# Mutating a minibinder against Acidithiobacillus ferrooxidans ApaG

Target, protein ApaG: MEDQPPTEIQISVETRYLPEQSSPEQEHFAFAYQITMQNNGPQTAQLLSRHWIITDAEGHVQEVKGPGVVGEQPTLQPGQRFRYTSGSVLSTPVGSMHGTFEWVSDTGESFVVPIPAFRLAAATVFH

Starting minibinder: MKKRKVTLKEKIEILKEKLKKYGYSDEEAISGVLVMYGAMMKGKVKTREEAKKKIMEIMGVSEKKAKKKAKIYLKAHKEMIEEVKKIEQ

Here is the predicted structure of the unmutated complex.
């Protein structure tokens, strides 16, 4: 039989390359990523922390950990969503991100929600 | 031979340091660099209104939050400029 999780946080991601914030000749490739979090579970939960693994095309890894997202620790009631945009800078035009969000439910139980890997890719610009 | 010139990478690290001095996390400091990139490279984003608009465009936060961030971003950018001048002196 399937177990129902105490909370179910759905994560979706949209990315975009920021050409005006990038300088390919300086190996500076800037991206925005927009995260949408939706609480599809039966319990209220609060975001505690994030953990990102960011990998560029040469295999260099950046690790980012900290409380909340963009200075916030949103509390989501069942059916509520929270959306934010943040950014990454890579030394290569392509890379990837994945990670986790740590949450606590209104019963005091903590749990970890994975963020599936997503690609960061720059468009080629010729002049 | 030419005197030392601060690189883009160095300017970015200095700006991140100034932003973190105001209590921003590493993630928030990176966002501030993205917003202020035009100021560092292109002479743009000079006023609080310009910074506020760029913050809202890139970060998608409320106008109230963007207004608070704009003040700090411009101050940190000015402090970065002053530090760069000292290094290149």
């Amino acid at each position: 039989m399937e177990d129902q999780p105490p909370t179910e946080i759905q994560i979706s991601v949209e990315t975009r390359y920021l050409p005006e914030q990038s300088s390919p000749e300086q190996e500076h490739f800037a991206f925005a990523y927009q995260i949408t979090m939706q609480n599809n579970g039966p319990q209220t939960a609060q975001l505690l922390s994030r953990h990102w693994i960011i990998t560029d095309a040469e295999g260099h890894v950046q690790e980012v950990k900290g409380p909340g997202v963009v200075g916030e620790q949103p509390t989501l009631q069942p059916g509520q969503r929270f959306r934010y945009t943040s950014g990454s800078v890579l030394s290569t035009p392509v890379g990837s991100m994945h990670g986790t969000f740590e949450w606590v439910s209104d019963t005091g139980e903590s749990f970890v929600v994975p963020i599936p890997a997503f690609r960061l890719a720059a468009a080629t610009v010729f002049h | 031979m030419k005197k030392r010139k601060v690189t883009l990478k160095e300017k970015i690290e200095i700006l991140k340091e100034k932003l973190k001095k105001y209590g921003y996390s590493d993630e928030e400091a990176i966002s501030g660099v993205l917003v202020m990139y035009g100021a560092m490279m292109k002479g743009k984003v000079k006023t609080r209104e310009e910074a506020k608009k760029k913050i809202m465009e890139i970060m998608g936060v409320s106008e109230k939050k963007a207004k608070k961030k704009a003040k700090i971003y411009l101050k940190a950018h000015k402090e970065m400029i002053e530090e760069v001048k000292k290094i290149e002196q």

All structures and changes in binding described here are computed predictions, not measurements.

## Step 1: Y37N

Q: Is predicted binding worse or better with Y37N?

A: Better. On binder helix 2, Tyr37 lies against target Gln21 and His28 and hydrogen-bonds to target Ser23. The smaller Asn37 hydrogen-bonds to Gln21 instead, and the binder shifts position. A compact amide may fit this polar loop more easily than a ring. This variant becomes the current lead.

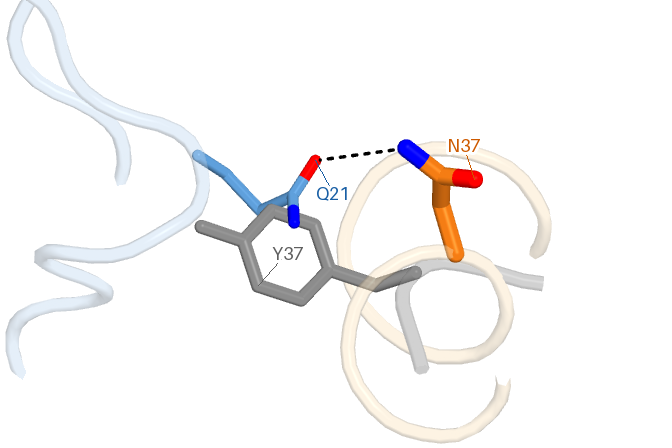
Y37N beside target Gln21, with the old binder overlaid on the new pose, the old side chain gray, the new one orange and the target blue. Only one of the repeated predictions is pictured each time, with dashes for its possible hydrogen bonds; only those that persist from model to model count as bonds in the text.

## Step 2: I30M/M36L/K46Y/M59L

Q: Is the target expected to be bound less tightly after I30M/M36L/K46Y/M59L?

A: No, more tightly. The binder shifts again. Its residue 30 trades target Gly87 for Val89, a plausible partner for flexible, nonpolar methionine. Binder residue 59, on helix 3, leaves target Val70 and grazes Thr85. The binder's new loop Tyr46 only brushes target Gln21, and its residue 36 still makes no lasting contact. No single mutation can take the credit, and all four enter the current lead.

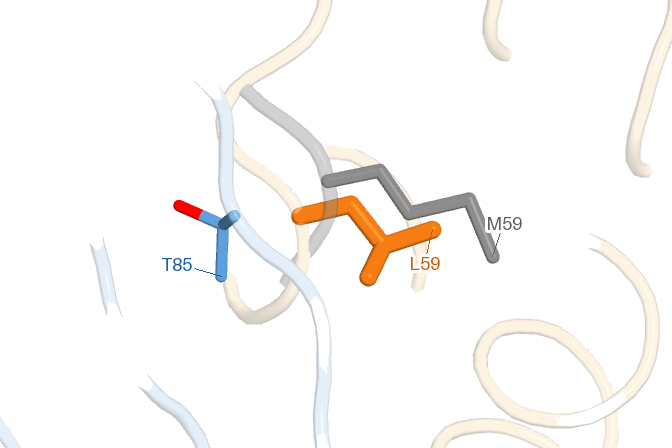
M59L near target Thr85, with the old binder overlaid on the new pose.

## Step 3: L8I/E27Q/L34I/M41Y

Q: What is the expected effect of L8I/E27Q/L34I/M41Y on binding?

A: Essentially none. Binder residue 8 keeps its partners, target Gln26 and His28, while neutral Gln27 gives up the binder's salt bridge to target Arg50. Binder residue 34 exchanges target Leu18 and Ala32 for Gln21, Ser88 and Val89, and binder Tyr41 adds a hydrogen bond to target His28. Gains may offset losses. The current lead is unchanged.

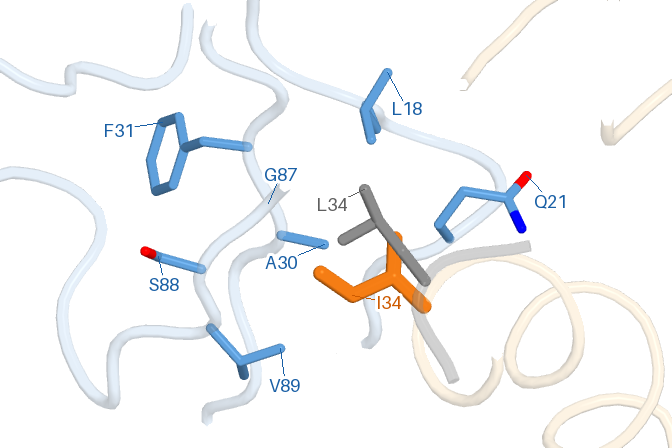
L34I among target Leu18, Gln21, Gly87, Ser88 and Val89.

## Step 4: G38D

Q: Is modelled affinity lower or higher after G38D?

A: Much lower. Gly38, on binder helix 2, just skims target Glu20 and Gln21. Aspartate presses a negative charge against Glu20, so repulsion is the likely cause. The current lead keeps glycine.

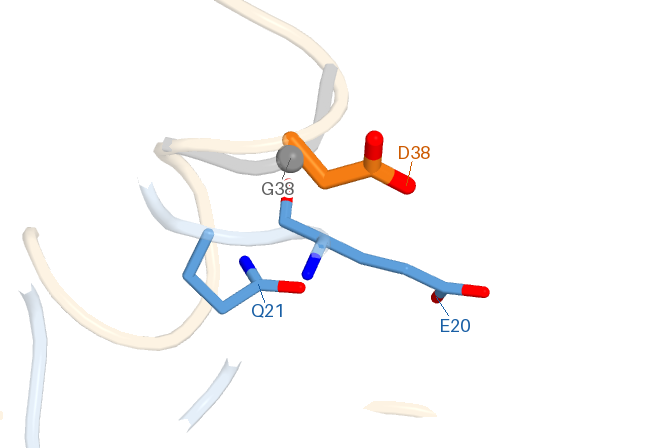
G38D beside target Glu20 and Gln21.

## Step 5: E27Q/N37L/G38F

Q: What does E27Q/N37L/G38F do to predicted affinity?

A: It reduces it sharply. Binder Gln27 hydrogen-bonds to target Tyr33 but loses the salt bridge to Arg50. Binder Leu37 still touches target Gln21 but lacks asparagine's hydrogen bond to its backbone, and binder Phe38 sets a nonpolar ring against charged target Glu20. Any of these could contribute, and none is kept.

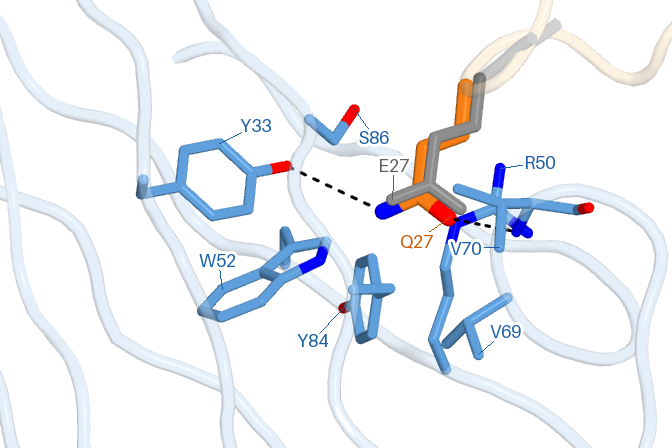
E27Q among target Tyr33, Arg50, Val70 and Ser86.

## Step 6: E28D/L34N/K54L

Q: If we make E28D/L34N/K54L, do we lose predicted affinity?

A: Yes, a great deal. No reliable bound arrangement emerges, so only the old contacts offer clues. Binder Glu28 rests on target Val70, binder Leu34 on target Leu18, Ala32 and Gly87, and binder Lys54 pairs with target Glu20. Putting an amide on a nonpolar patch and removing a salt bridge are both plausible costs. The current lead stands.

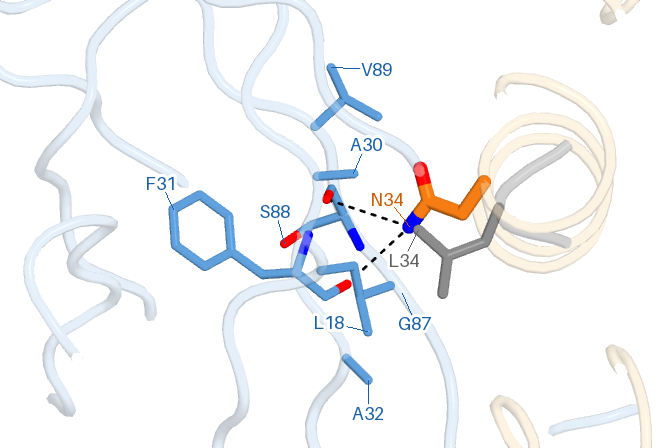
L34N with target Leu18, Ala32, Gly87 and Val89.

## Step 7: S25D/L34A/A39P

Q: Is computed binding worse or better with S25D/L34A/A39P?

A: Better. In a binder loop, Ser25 hardly reaches target Gly71, whereas Asp25 forms a salt bridge with target Arg50. Binder Ala34 gives up target Leu18 and Ala32 and sits on Gly87 and Ser88. Binder residue 39, previously without a steady partner, brushes target Gln21 as proline.

Meanwhile, binder Glu27 leaves target Val70 and gains hydrogen bonds to target Tyr33, Trp52 and Tyr84. The added charge and a closer fit against the strand may both help, though their effects are not separated. All three mutations join the current lead.

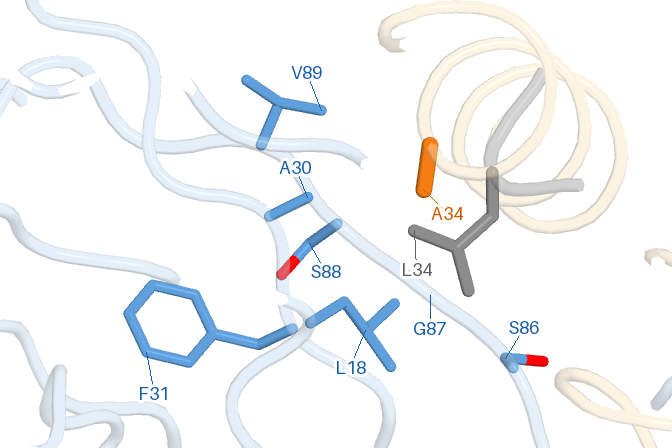
L34A among target Leu18, Gly87, Ser88 and Val89.

## Step 8: A34Q

Q: Is the target predicted to be bound less tightly after A34Q?

A: Yes, far less tightly. Binder Ala34 fits against target Gly87 and Ser88, but with glutamine the binder cannot be placed with confidence. The site probably accommodates a polar amide poorly, which would also fit asparagine in step 6. Alanine stays.

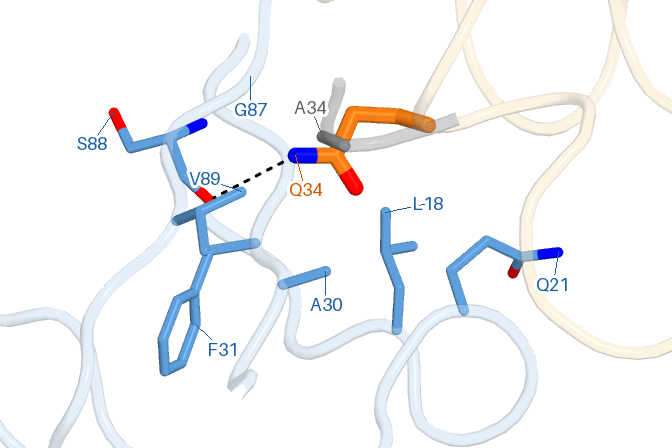
A34Q with target Leu18, Gln21, Gly87 and Ser88.

## Step 9: M41Q

Q: In brief, how is M41Q expected to affect binding?

A: Hardly at all. Met41, on binder helix 2, lies against target Ser22, Ser23, Gln26 and His28. Glutamine covers less of that surface but hydrogen-bonds to Ser23 and the Ser22 backbone. This polar patch seems to accept either kind of contact. The current lead retains methionine.

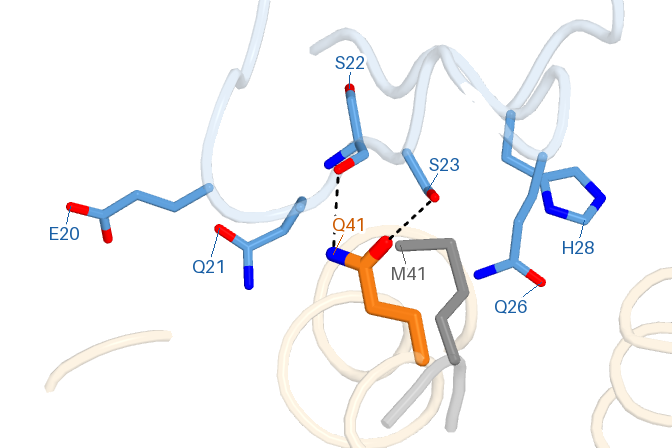
M41Q beside target Ser22, Ser23, Gln26 and His28.

## Step 10: A34I/G38F/A51L/I81K

Q: Is predicted affinity lower or higher after A34I/G38F/A51L/I81K?

A: Neither; it is about the same. Binder Ile34 keeps target Gly87 and Ser88 and adds Gln21, Ala30 and Val89. Binder Phe38 lies along target Gln21, Ser22, Ser23, Gln26 and His28, rather than on Glu20 as in step 5. Binder residues 51 and 81 stay off the interface.

The extra packing may be offset by binder Glu27 losing its hydrogen bonds to target Trp52 and Tyr84. Nothing is carried forward.

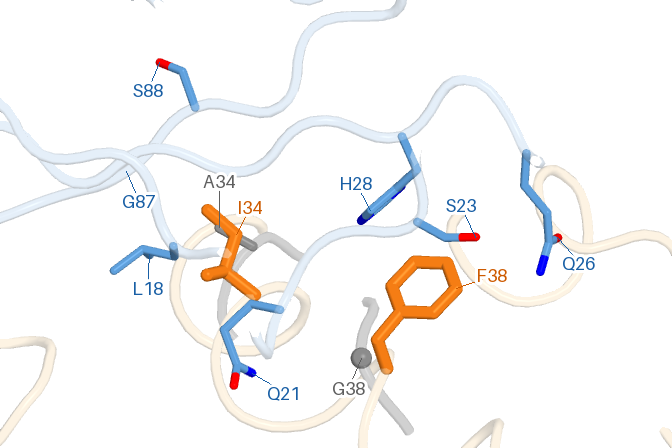
A34I/G38F among target Gln21, Ser23, His28, Gly87 and Ser88.

## Step 11: E27G/G38E/E57Y/L59N

Q: What does E27G/G38E/E57Y/L59N do to computed affinity?

A: It reduces it greatly, leaving no trustworthy model of the complex. Glycine removes the binder side chain that engages target Arg50, Tyr33, Trp52 and Tyr84, and binder Glu38 may repel target Glu20. Binder Glu57, whose backbone bonds to target Arg16, and Leu59, which rests on target Ser86, change too, so the blame cannot be assigned. The current lead holds.

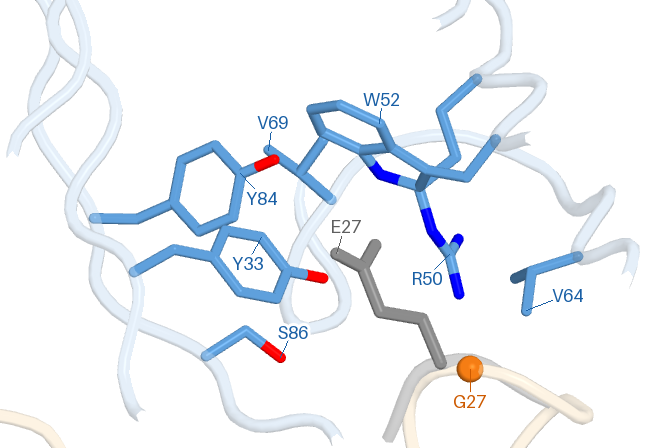
E27G with target Tyr33, Arg50, Trp52 and Tyr84.

## Step 12: A34L/M41Y/L59E

Q: If we make A34L/M41Y/L59E, should we expect to lose affinity?

A: Yes, predicted affinity falls steeply. Binder residue 34 moves from target Gly87 and Ser88 to Leu18, Gln21 and Ala30. Binder Tyr41 bonds to the target Gln21 backbone but loses Gln26 and His28. Binder Glu59 swaps packing on target Ser86 for a backbone hydrogen bond with Thr85.

Farther away, binder Asp25 loses target Arg50, and binder Glu27 its bonds to target Trp52 and Tyr84. Earlier leads carry Leu34, so the harm may come from the combination or from Glu59. The variant is set aside.

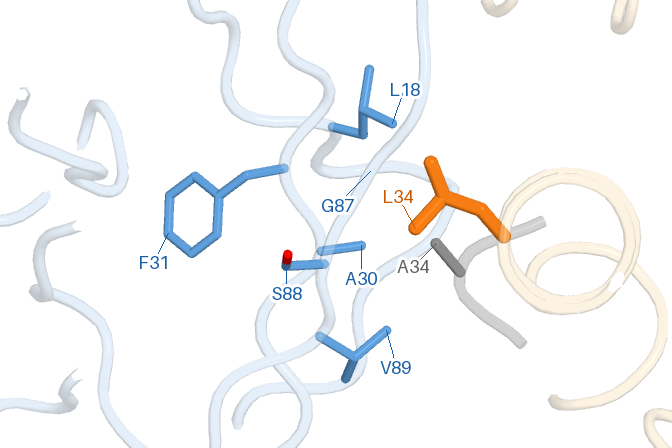
A34L among target Leu18, Ala30, Gly87 and Ser88.

## Step 13: K54F

Q: Is modelled binding worse or better with K54F?

A: Worse. Lys54, on binder helix 3, forms a salt bridge with target Glu20, whereas phenylalanine makes only glancing contact with Glu20 and Gln21. The missing charge pair probably explains the drop. The current lead keeps lysine.

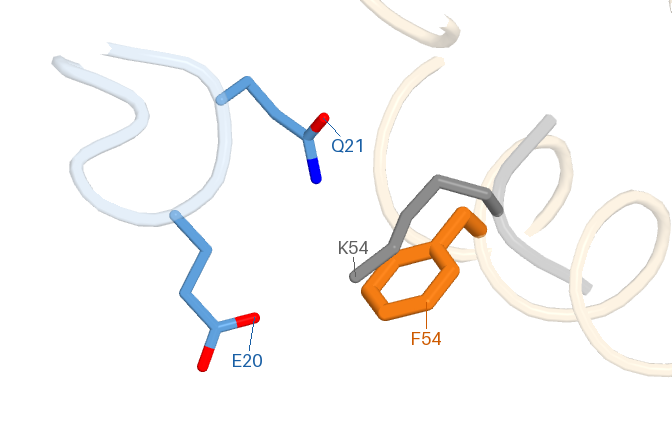
K54F near target Glu20 and Gln21.

## Step 14: D25L/E28L/M30T/V33L

Q: Is the target expected to be held less tightly after D25L/E28L/M30T/V33L?

A: Yes, much less tightly. As leucines, binder residue 25 loses target Arg50, and binder residue 28 loses target Val70 and Gly71. Binder Met30 spans target Tyr33, Ile54, Gly87 and Ser88, but the shorter threonine scarcely reaches the strands. Binder Leu33 gains a backbone hydrogen bond with target His28.

Binder Asp26 takes over the Arg50 salt bridge as binder Glu27 loses it, apparently without making up for the other losses. The current lead remains.

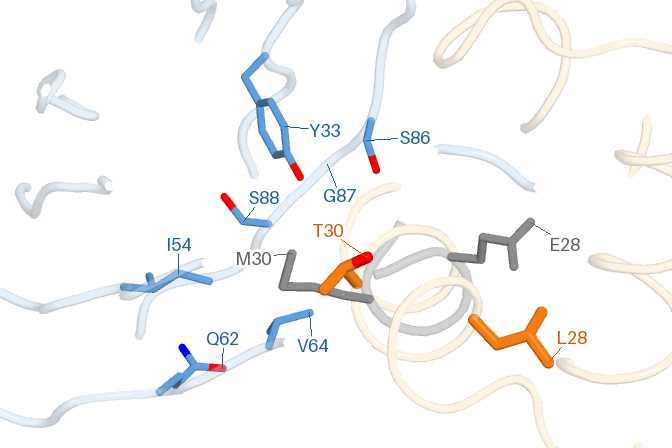
E28L/M30T with target Tyr33, Ile54, Val64, Gly87 and Ser88.

## What the target wants from a binder

The best design is that of step 7, Y37N/I30M/M36L/K46Y/M59L/S25D/L34A/A39P. Its interface is modelled with confidence, and it is predicted to bind far better than the start.

Final sequence: MKKRKVTLKEKIEILKEKLKKYGYDDEEAMSGVAVLNGPMMKGKVYTREEAKKKIMEILGVSEKKAKKKAKIYLKAHKEMIEEVKKIEQ

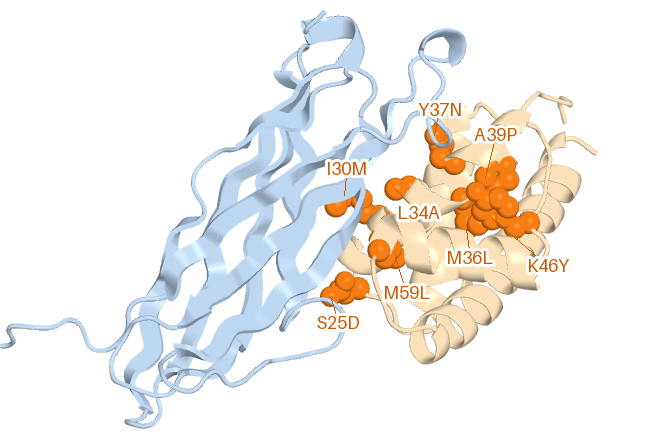
The final complex, with the target pale blue, the binder pale orange and side chains that differ from the start as orange spheres.

The predictions favor complementary charges: binder Asp25 and Glu27 facing target Arg50, with Glu27 also bonding to target Tyr33, Trp52 and Tyr84, and binder Lys54 facing target Glu20. Against the target's strands, they favor a long nonpolar binder residue at 30 and alanine at 34, where isoleucine is tolerated in combination. Near target Gln21, asparagine is preferred to tyrosine at binder position 37, while position 41 accepts methionine or glutamine.

Single mutations argue against aspartate at binder position 38, glutamine at 34 and phenylalanine at 54. Combined mutations suggest, less directly, that a binder should also avoid giving up its acidic residues around target Arg50.